The binder covered a broad, mostly helical surface of a DUF4168 domain-containing protein from a Spirochaetaceae bacterium, where nonpolar side chains lay among glutamines, asparagines and glutamates.

Target sequence: MKKLLIAMCAIALTAGMGFAQDMFPGEAPAQIEVGDTELMQFVDALREVEKVQVATQQDMLAVLDDQGISTERFNELYQAEHSPEFELDQPLSAEEENRYRVAEQELQAIQQEAQVQMSQAVEDEGIGVERFNEIYVALTQDPELQQRVQQLIN

Starting minibinder, 63 residues long: SEAKEMAKAQMEELLKELIEEIVETQKEIEEAGEEDKEELRKKLSELIFKYIFYQAYYNVFLA

Backbone model:
């Protein structure tokens, strides 16, 4: 399985980059100056964030396994709760509803923990979260900077 | 399945809105007075890591 976030899809690869360009045609690119040493610190921090993302995916899979809910059934229950036009093909028992509620709560906790872990991973690399974020945003809009990052990853 | 297709469409819209909000929040930081920048920087960080989280969510539930 490809790790879309590890490739920093918003920066280098796929739907995130496509979305940004489609959303902002004709806008001026973000203008920041980043030296090679600082950009390498950014890449190191990005790799640590990717490790947290992989661990987060594993944690989410474990929640589903622990509750005995397939991803397909979880998606159905989520839609039934949040989309008034969606109807379940099979009825929801009280036991399954309880398992779904536990899974939802645990997924929310995983999201909150992932935010803390990603922030810590960035801080541990020395660049600082504020500067990391500034470079991250610029990469969504600046193809020349994207090319420089890609060269550093190789 | 119908639920997966609905969730994909919802996630694509969510990711699009997050990118828009990320870019706009950076612009607000650049224009804000120093008193307001700390809160906006915290918001930006939360948005970026939320965006990265939902890409992971996509891999688990929607890929």
């Amino acid at each position: 399985m490809k790790k879309l976030l590890i490739a920093m899809c918003a920066i280098a690869l796929t739907a995130g980059m496509g979305f940004a360009q489609d959303m902002f045609p004709g806008e001026a690119p973000a203008q920041i100056e980043v030296g090679d040493t600082e950009l390498m610190q950014f890449v190191d921090a990005l790799r640590e964030v990717e490790k947290v993302q992989v661990a987060t995916q594993q944690d989410m899979l474990a929640v589903l396994d622990d509750q005995g809910i397939s991803t397909e059934r979880f998606n159905e229950l989520y839609q039934a709760e949040h989309s008034p036009e969606f109807e379940l093909d099979q009825p929801l028992s009280a036991e399954e509803e309880n398992r779904y509620r536990v899974a939802e709560q645990e997924l929310q906790a995983i999201q909150q923990e992932a935010q803390v872990q990603m922030s810590q991973a960035v801080e541990d690399e020395g660049i600082g979260v504020e500067r990391f974020n500034e470079i991250y945003v610029a990469l969504t809009q600046d193809p020349e900077l994207q090319q420089r990052v890609q060269q550093l990853i190789n | 399945s119908e639920a997966k297709e609905m969730a994909k469409a919802q996630m694509e819209e969510l990711l699009k809105e997050l990118i828009e909000e990320i870019v706009e929040t950076q612009k607000e930081i650049e224009e804000a007075g120093e008193e307001d920048k700390e809160e906006l920087r915290k918001k930006l960080s939360e948005l970026i890591f939320k965006y990265i989280f939902y890409q992971a969510y996509y891999n688990v539930f929607l890929a």

All structures and binding outcomes here came from computation, and none was measured. Substituted residues belong to the binder, and the partners they touched belong to the target.

Trial 1 made Ser1→Thr + Ala7→Leu + Ile52→Leu in the starting design. Ser1 and Ala7 had only grazed the target, while Ile52, on the second helix, lay against Val49, Gln53, Met118 and Tyr136. Predicted affinity was lower. Leu7 reached Asn75, Tyr78 and Gln79, but Leu52 no longer packed against Val49 or Gln53. No single substitution could be blamed.

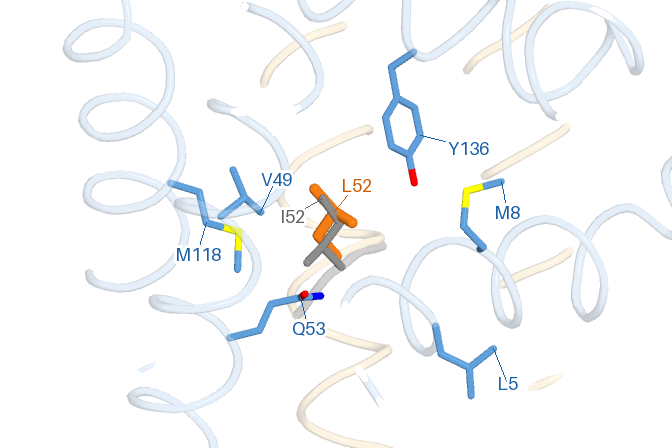
Ile52→Leu, with the old side chain gray, the new one orange, and target residues including Val49, Met118 and Tyr136 blue. These views use one predicted model apiece and draw its polar contacts as dashes; the text counts only contacts that most of the models share.

Trial 2 tried Ala3→Ile on the first helix, where alanine nestled among Asn75, Glu76, Gln79 and Phe86. The modelled interaction got much weaker. Ile3 lost Gln79, and binder Glu2 and Met6 lost target Phe86, suggesting that the extra bulk pushed this end of the helix away.

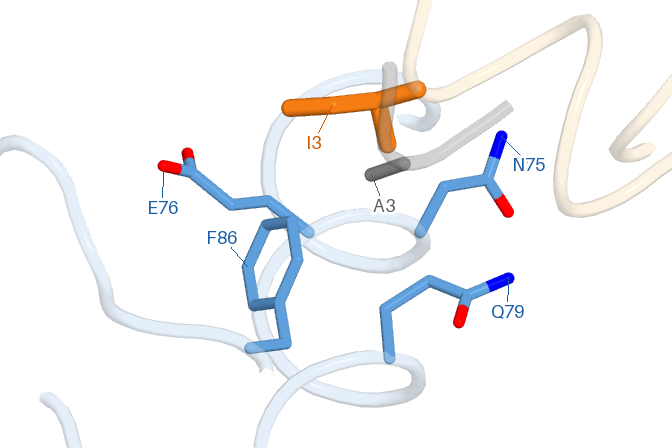
Ala3→Ile among target Asn75, Glu76, Gln79 and Phe86.

In trial 3, Glu20→Lys reversed the charge of a first-helix residue with no steady partner. It was predicted to be tolerated, without benefit, and was not kept. Lys20 touched Phe19, a contact that apparently added little.

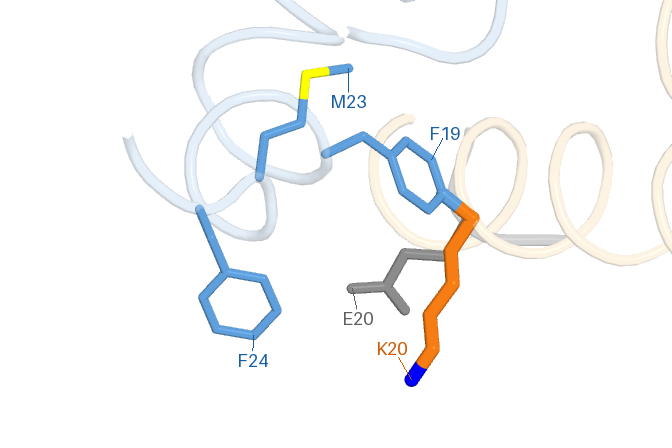
Glu20→Lys near target Phe19, Met23 and Phe24.

Trial 4, Glu46→Asp, shortened a second-helix residue that had a backbone hydrogen bond with Gln115. Predicted affinity was essentially unchanged, and glutamate stayed. Asp46 merely brushed Gln115, so that bond probably mattered little.

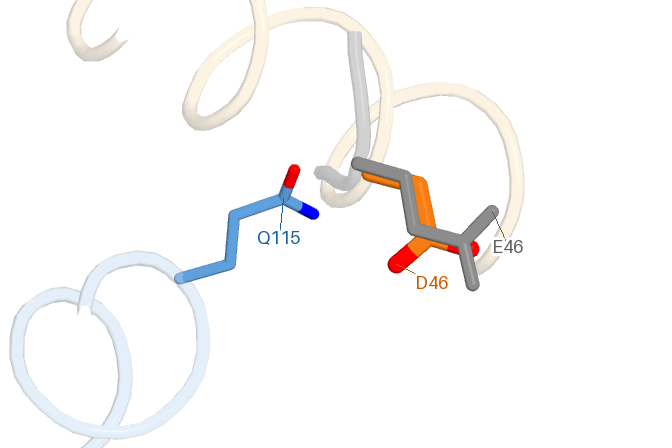
Glu46→Asp beside target Gln115.

Trial 5 combined Gln26→Trp + Ile48→His + Val60→Ile. Gln26 had touched Val137, Ile48 had rested on Asn133 and Tyr136, and Val60 on Gln57, Met60 and Leu61. The variant was expected to be a far weaker binder. It could not be placed reliably on the target, leaving no contacts to explain why.

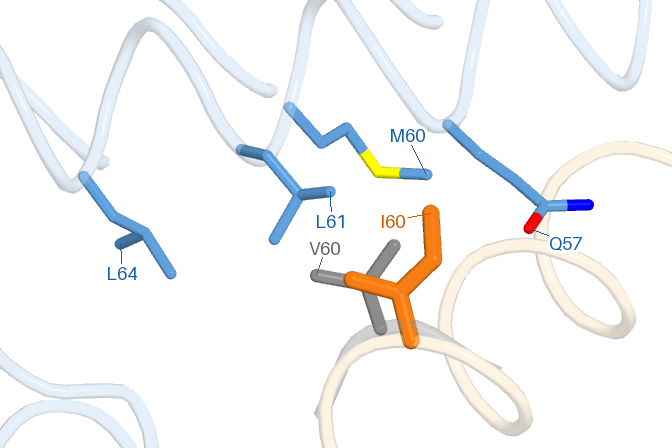
Val60→Ile, overlaid on the earlier design's pose, near target Gln57, Met60, Leu61 and Leu64.

Trial 6, Ala3→Thr, returned to the alanine that met Asn75, Glu76, Gln79 and Phe86. This was predicted to be severely damaging. Thr3 kept only Glu76 and Phe86. Threonine and isoleucine differ in polarity but both branch next to the backbone, so size and shape were the likely problem.

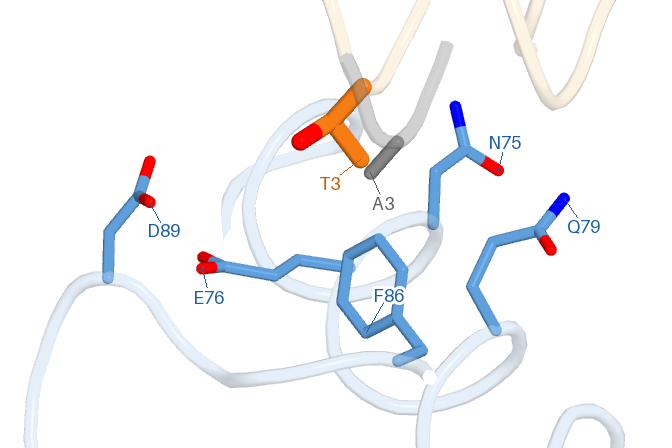
Ala3→Thr with target Asn75, Glu76, Gln79 and Phe86.

Trial 7 made Met6→Asn + Arg41→Phe + Val60→Met. Met6 had leaned on Gln79 and Phe86, Arg41 had formed a salt bridge with Glu130, and Val60 had touched Gln57, Met60 and Leu61. Predicted affinity was far lower, and no dependable bound arrangement emerged. Phenylalanine cannot form a salt bridge, but any of the three changes might have been responsible.

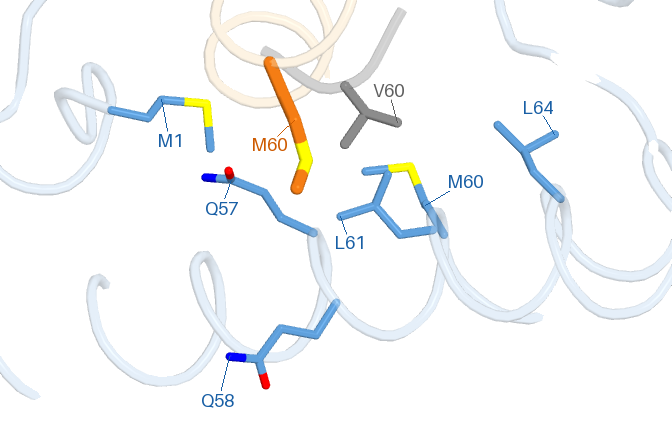
Val60→Met, overlaid on the earlier design's pose, near target Gln57, Met60 and Leu61.

Trial 8 introduced Ile52→Leu + Phe53→Tyr + Tyr57→Lys along the second helix. Ile52 had contacted Val49, Gln53, Met118 and Tyr136; Phe53 had covered Thr56, Met60, Ile110 and Gln111; Tyr57 had skimmed Met60 and Phe74. The set was expected to enhance affinity, and this variant became the current lead. Leu52 held Met118 and Tyr136, Tyr53 kept the old ring's partners except Ile110, and Lys57 settled against Met60, presumably through its hydrocarbon stem. Binder Val23, Gln26 and Lys27 also gained target Pro29, so the benefit may have involved a shift in overall fit.

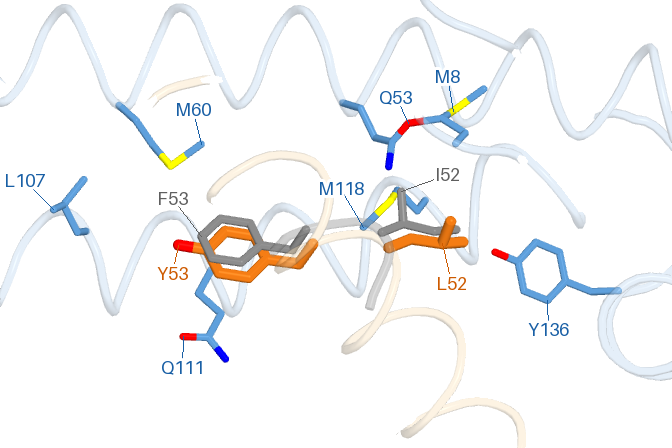
Phe53→Tyr + Ile52→Leu amid target Gln53, Met60, Gln111, Met118 and Tyr136.

Trial 9, Glu46→Gln, removed a charge from a residue that now scarcely reached Gln115. The modelled interaction stayed about as strong, and the current lead stood. Gln46 was equally peripheral. The binder's contacts with target Pro29 disappeared, which argued against their being essential.

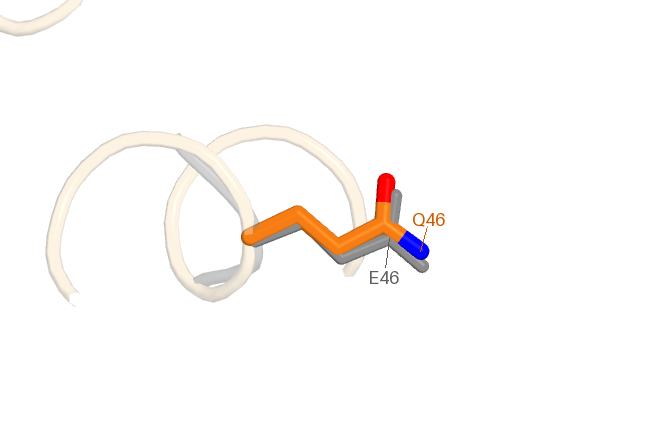
Glu46→Gln, with no target residue close enough to draw.

Trial 10 reversed one earlier change with Tyr53→Phe, where tyrosine lay on Thr56, Met60 and Gln111. Predicted affinity hardly moved, and tyrosine was retained. Phe53 regained Ile110, while binder Arg41 lost its salt bridge. The hydroxyl thus seemed dispensable, pointing to Leu52, Lys57 or both as the source of the gain in trial 8.

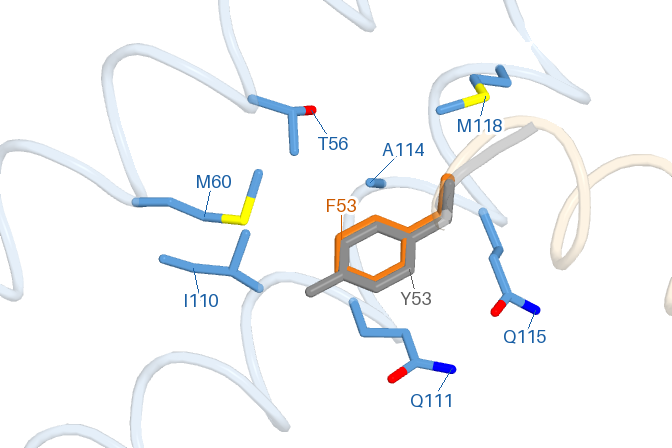
Tyr53→Phe beside target Thr56, Met60, Ile110 and Gln111.

Trial 11 joined Glu46→Asn + Tyr53→Thr + Phe61→Trp. Glu46 had grazed Gln115, Tyr53 had covered Thr56, Met60 and Gln111, and Phe61, near the binder's end, had sat among Met60, Leu64, Phe74 and Leu107. Together they were expected to reduce affinity. Trp61 kept those partners and added Thr71, whereas Thr53 reached only Gln111. Losing the ring at 53 was a plausible cause, though not tested alone.

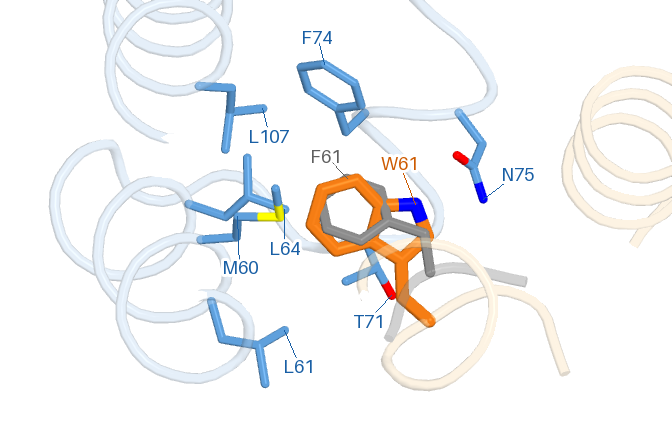
Phe61→Trp among target Met60, Leu64, Thr71, Phe74 and Leu107.

In trial 12, Arg41→Ile + Glu46→Ile + Tyr53→Trp replaced the arginine paired with Glu130, the glutamate near Gln115 and the ring over Thr56, Met60 and Gln111. The modelled interaction became far weaker. Trp53 preserved the ring's contacts and added Ile110; Ile41 still touched Glu130 but could not pair with its charge. Since that bridge had vanished harmlessly in trial 10, its loss alone seemed an incomplete explanation.

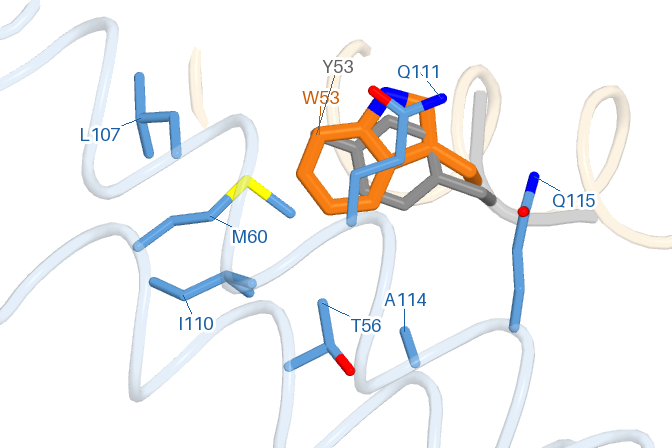
Tyr53→Trp near target Thr56, Met60, Ile110 and Gln111.

Trial 13 tested Ile22→Met on the first helix, where isoleucine made only glancing contact with Val137. It was predicted to be advantageous and was carried into the current lead. Met22 lay against Tyr136, and binder Ile19 gained target Thr140. The longer, flexible side chain probably reached an aromatic surface that branched isoleucine could not.

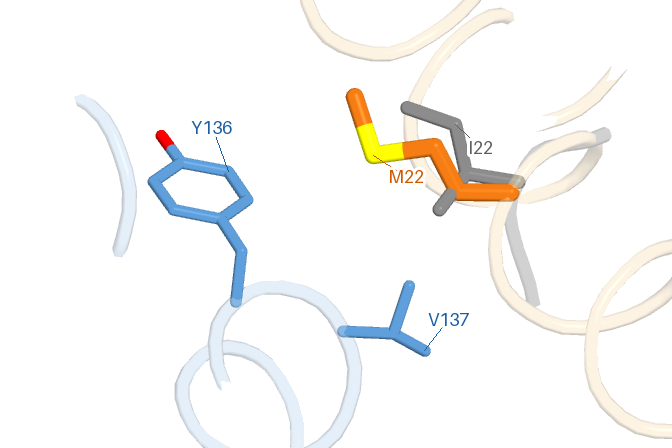
Ile22→Met beside target Tyr136 and Val137.

Trial 14, Phe49→Gln, replaced a second-helix ring surrounded by Gln115, Met118, Ser119, Val122, Val129 and Phe132. Predicted affinity fell sharply. Binder Gln49 kept only Gln115 of these and formed a hydrogen bond to Gln111, which apparently could not compensate for vacating a largely hydrophobic pocket.

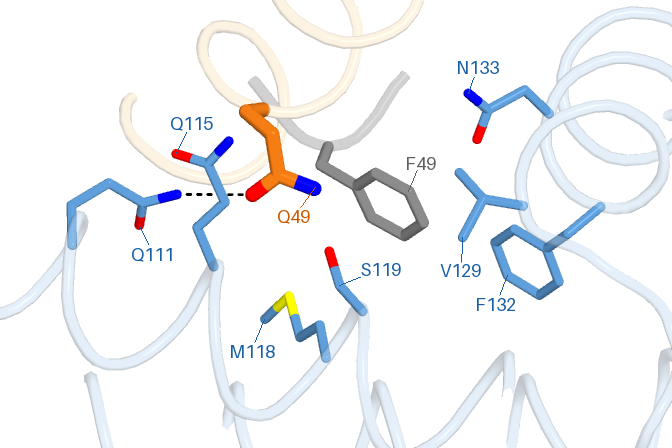
Phe49→Gln among target Gln111, Gln115, Met118, Val129 and Phe132.

Trial 15 made Ala3→Ser + Leu52→Arg + Tyr53→Phe. Ala3 had met Asn75, Glu76, Gln79 and Phe86; Leu52 had rested on Val49, Met118 and Tyr136; Tyr53 had lain on Thr56, Met60 and Gln111. The result was expected to be a weaker binder. Arg52 gained a salt bridge with Glu50 and hydrogen-bonded to Gln53 and Tyr136, but Ser3 lost Asn75 and Gln79. As Phe53 had been tolerated earlier, suspicion fell on the serine, the arginine or both.

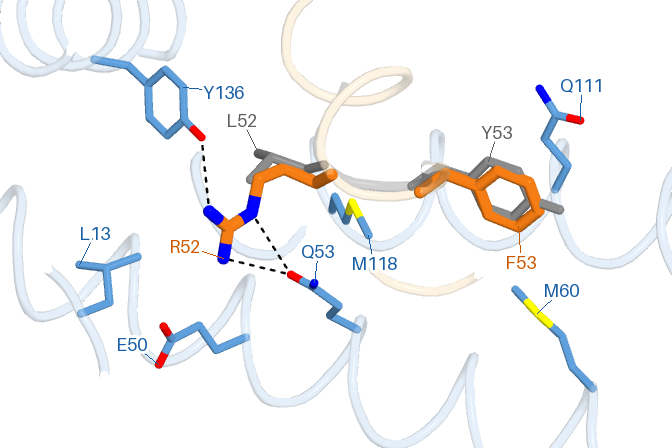
Tyr53→Phe + Leu52→Arg with target Glu50, Gln53, Met60, Met118 and Tyr136.

Trial 16, Gln55→Arg, altered a second-helix residue hydrogen-bonded to Gln53. The substitution was predicted to be neutral and was not adopted. Arg55 lay against Met8 and Ile11 instead, perhaps an even exchange of a polar bond for packing.

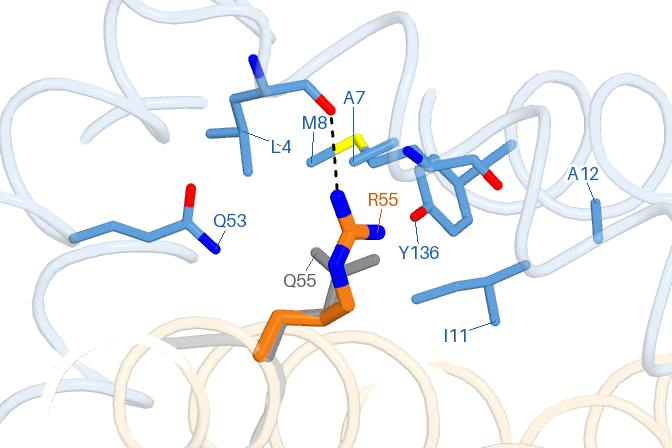
Gln55→Arg near target Met8, Ile11 and Gln53.

Trial 17 combined Gln26→Met + Glu30→Pro + Leu52→Tyr. Gln26 had touched Pro29 and Val137, Glu30 had sat near the like-charged Glu134, and Leu52 had contacted Val49, Met118 and Tyr136. Predicted affinity was lower. Met26 exchanged Pro29 for Glu134, Pro30 had no stable partner, and Tyr52 added Leu46, while binder Phe49 lost target Val129 and Phe132. Proline may have disturbed the first helix, or tyrosine may have displaced its neighbours, outweighing any relief of charge repulsion.

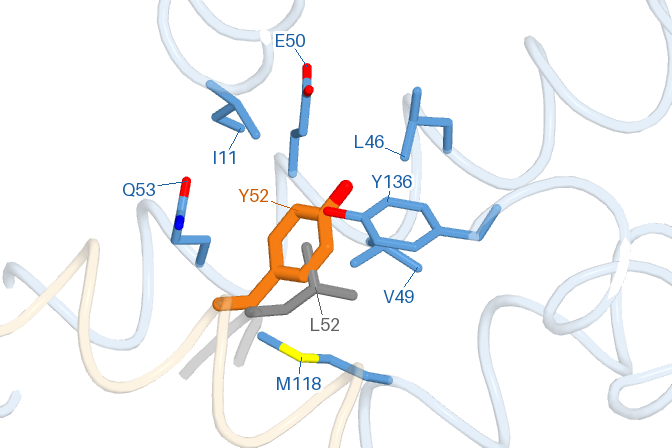
Leu52→Tyr amid target Leu46, Val49, Met118 and Tyr136.

The best design overall came from trial 13. It carried Ile22→Met + Ile52→Leu + Phe53→Tyr + Tyr57→Lys, had a confidently modelled interface, and was expected to be a far stronger binder than the start.

Final sequence: SEAKEMAKAQMEELLKELIEEMVETQKEIEEAGEEDKEELRKKLSELIFKYLYYQAKYNVFLA

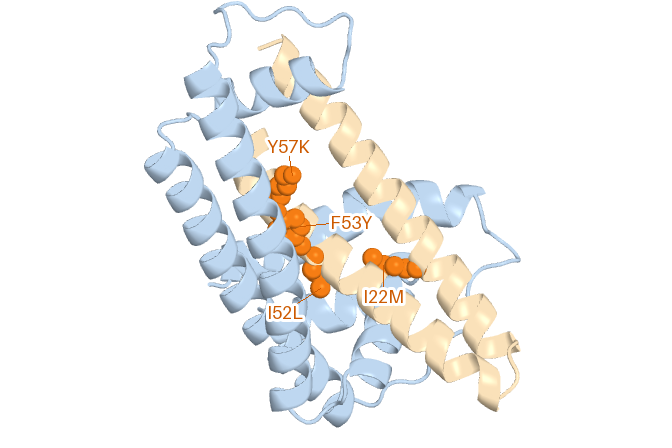
The final complex, with the target pale blue, the binder pale orange, and side chains that differ from the start as orange spheres.

For this target, the predictions favored a largely hydrophobic face on the binder's second helix: phenylalanine at 49 against target Met118, Val129 and Phe132, an aliphatic residue at 52, and phenylalanine or tyrosine at 53. Leu52 and Lys57 were favored together. Binder Ile48, Val60 and Phe61 extended this face and Arg41 paired with target Glu130, although none of these four was changed alone. On the first helix, the predictions favored a small alanine at 3 and a methionine at 22 that reached target Tyr136.

Binder positions 20, 46 and 55 accepted the polar or charged replacements tried singly. The clearest things to avoid were branched side chains at 3 and trading the ring at 49 for a polar amide. Arginine or tyrosine at 52, threonine or tryptophan at 53 and proline at 30 were also suspect, but only on the evidence of combined substitutions.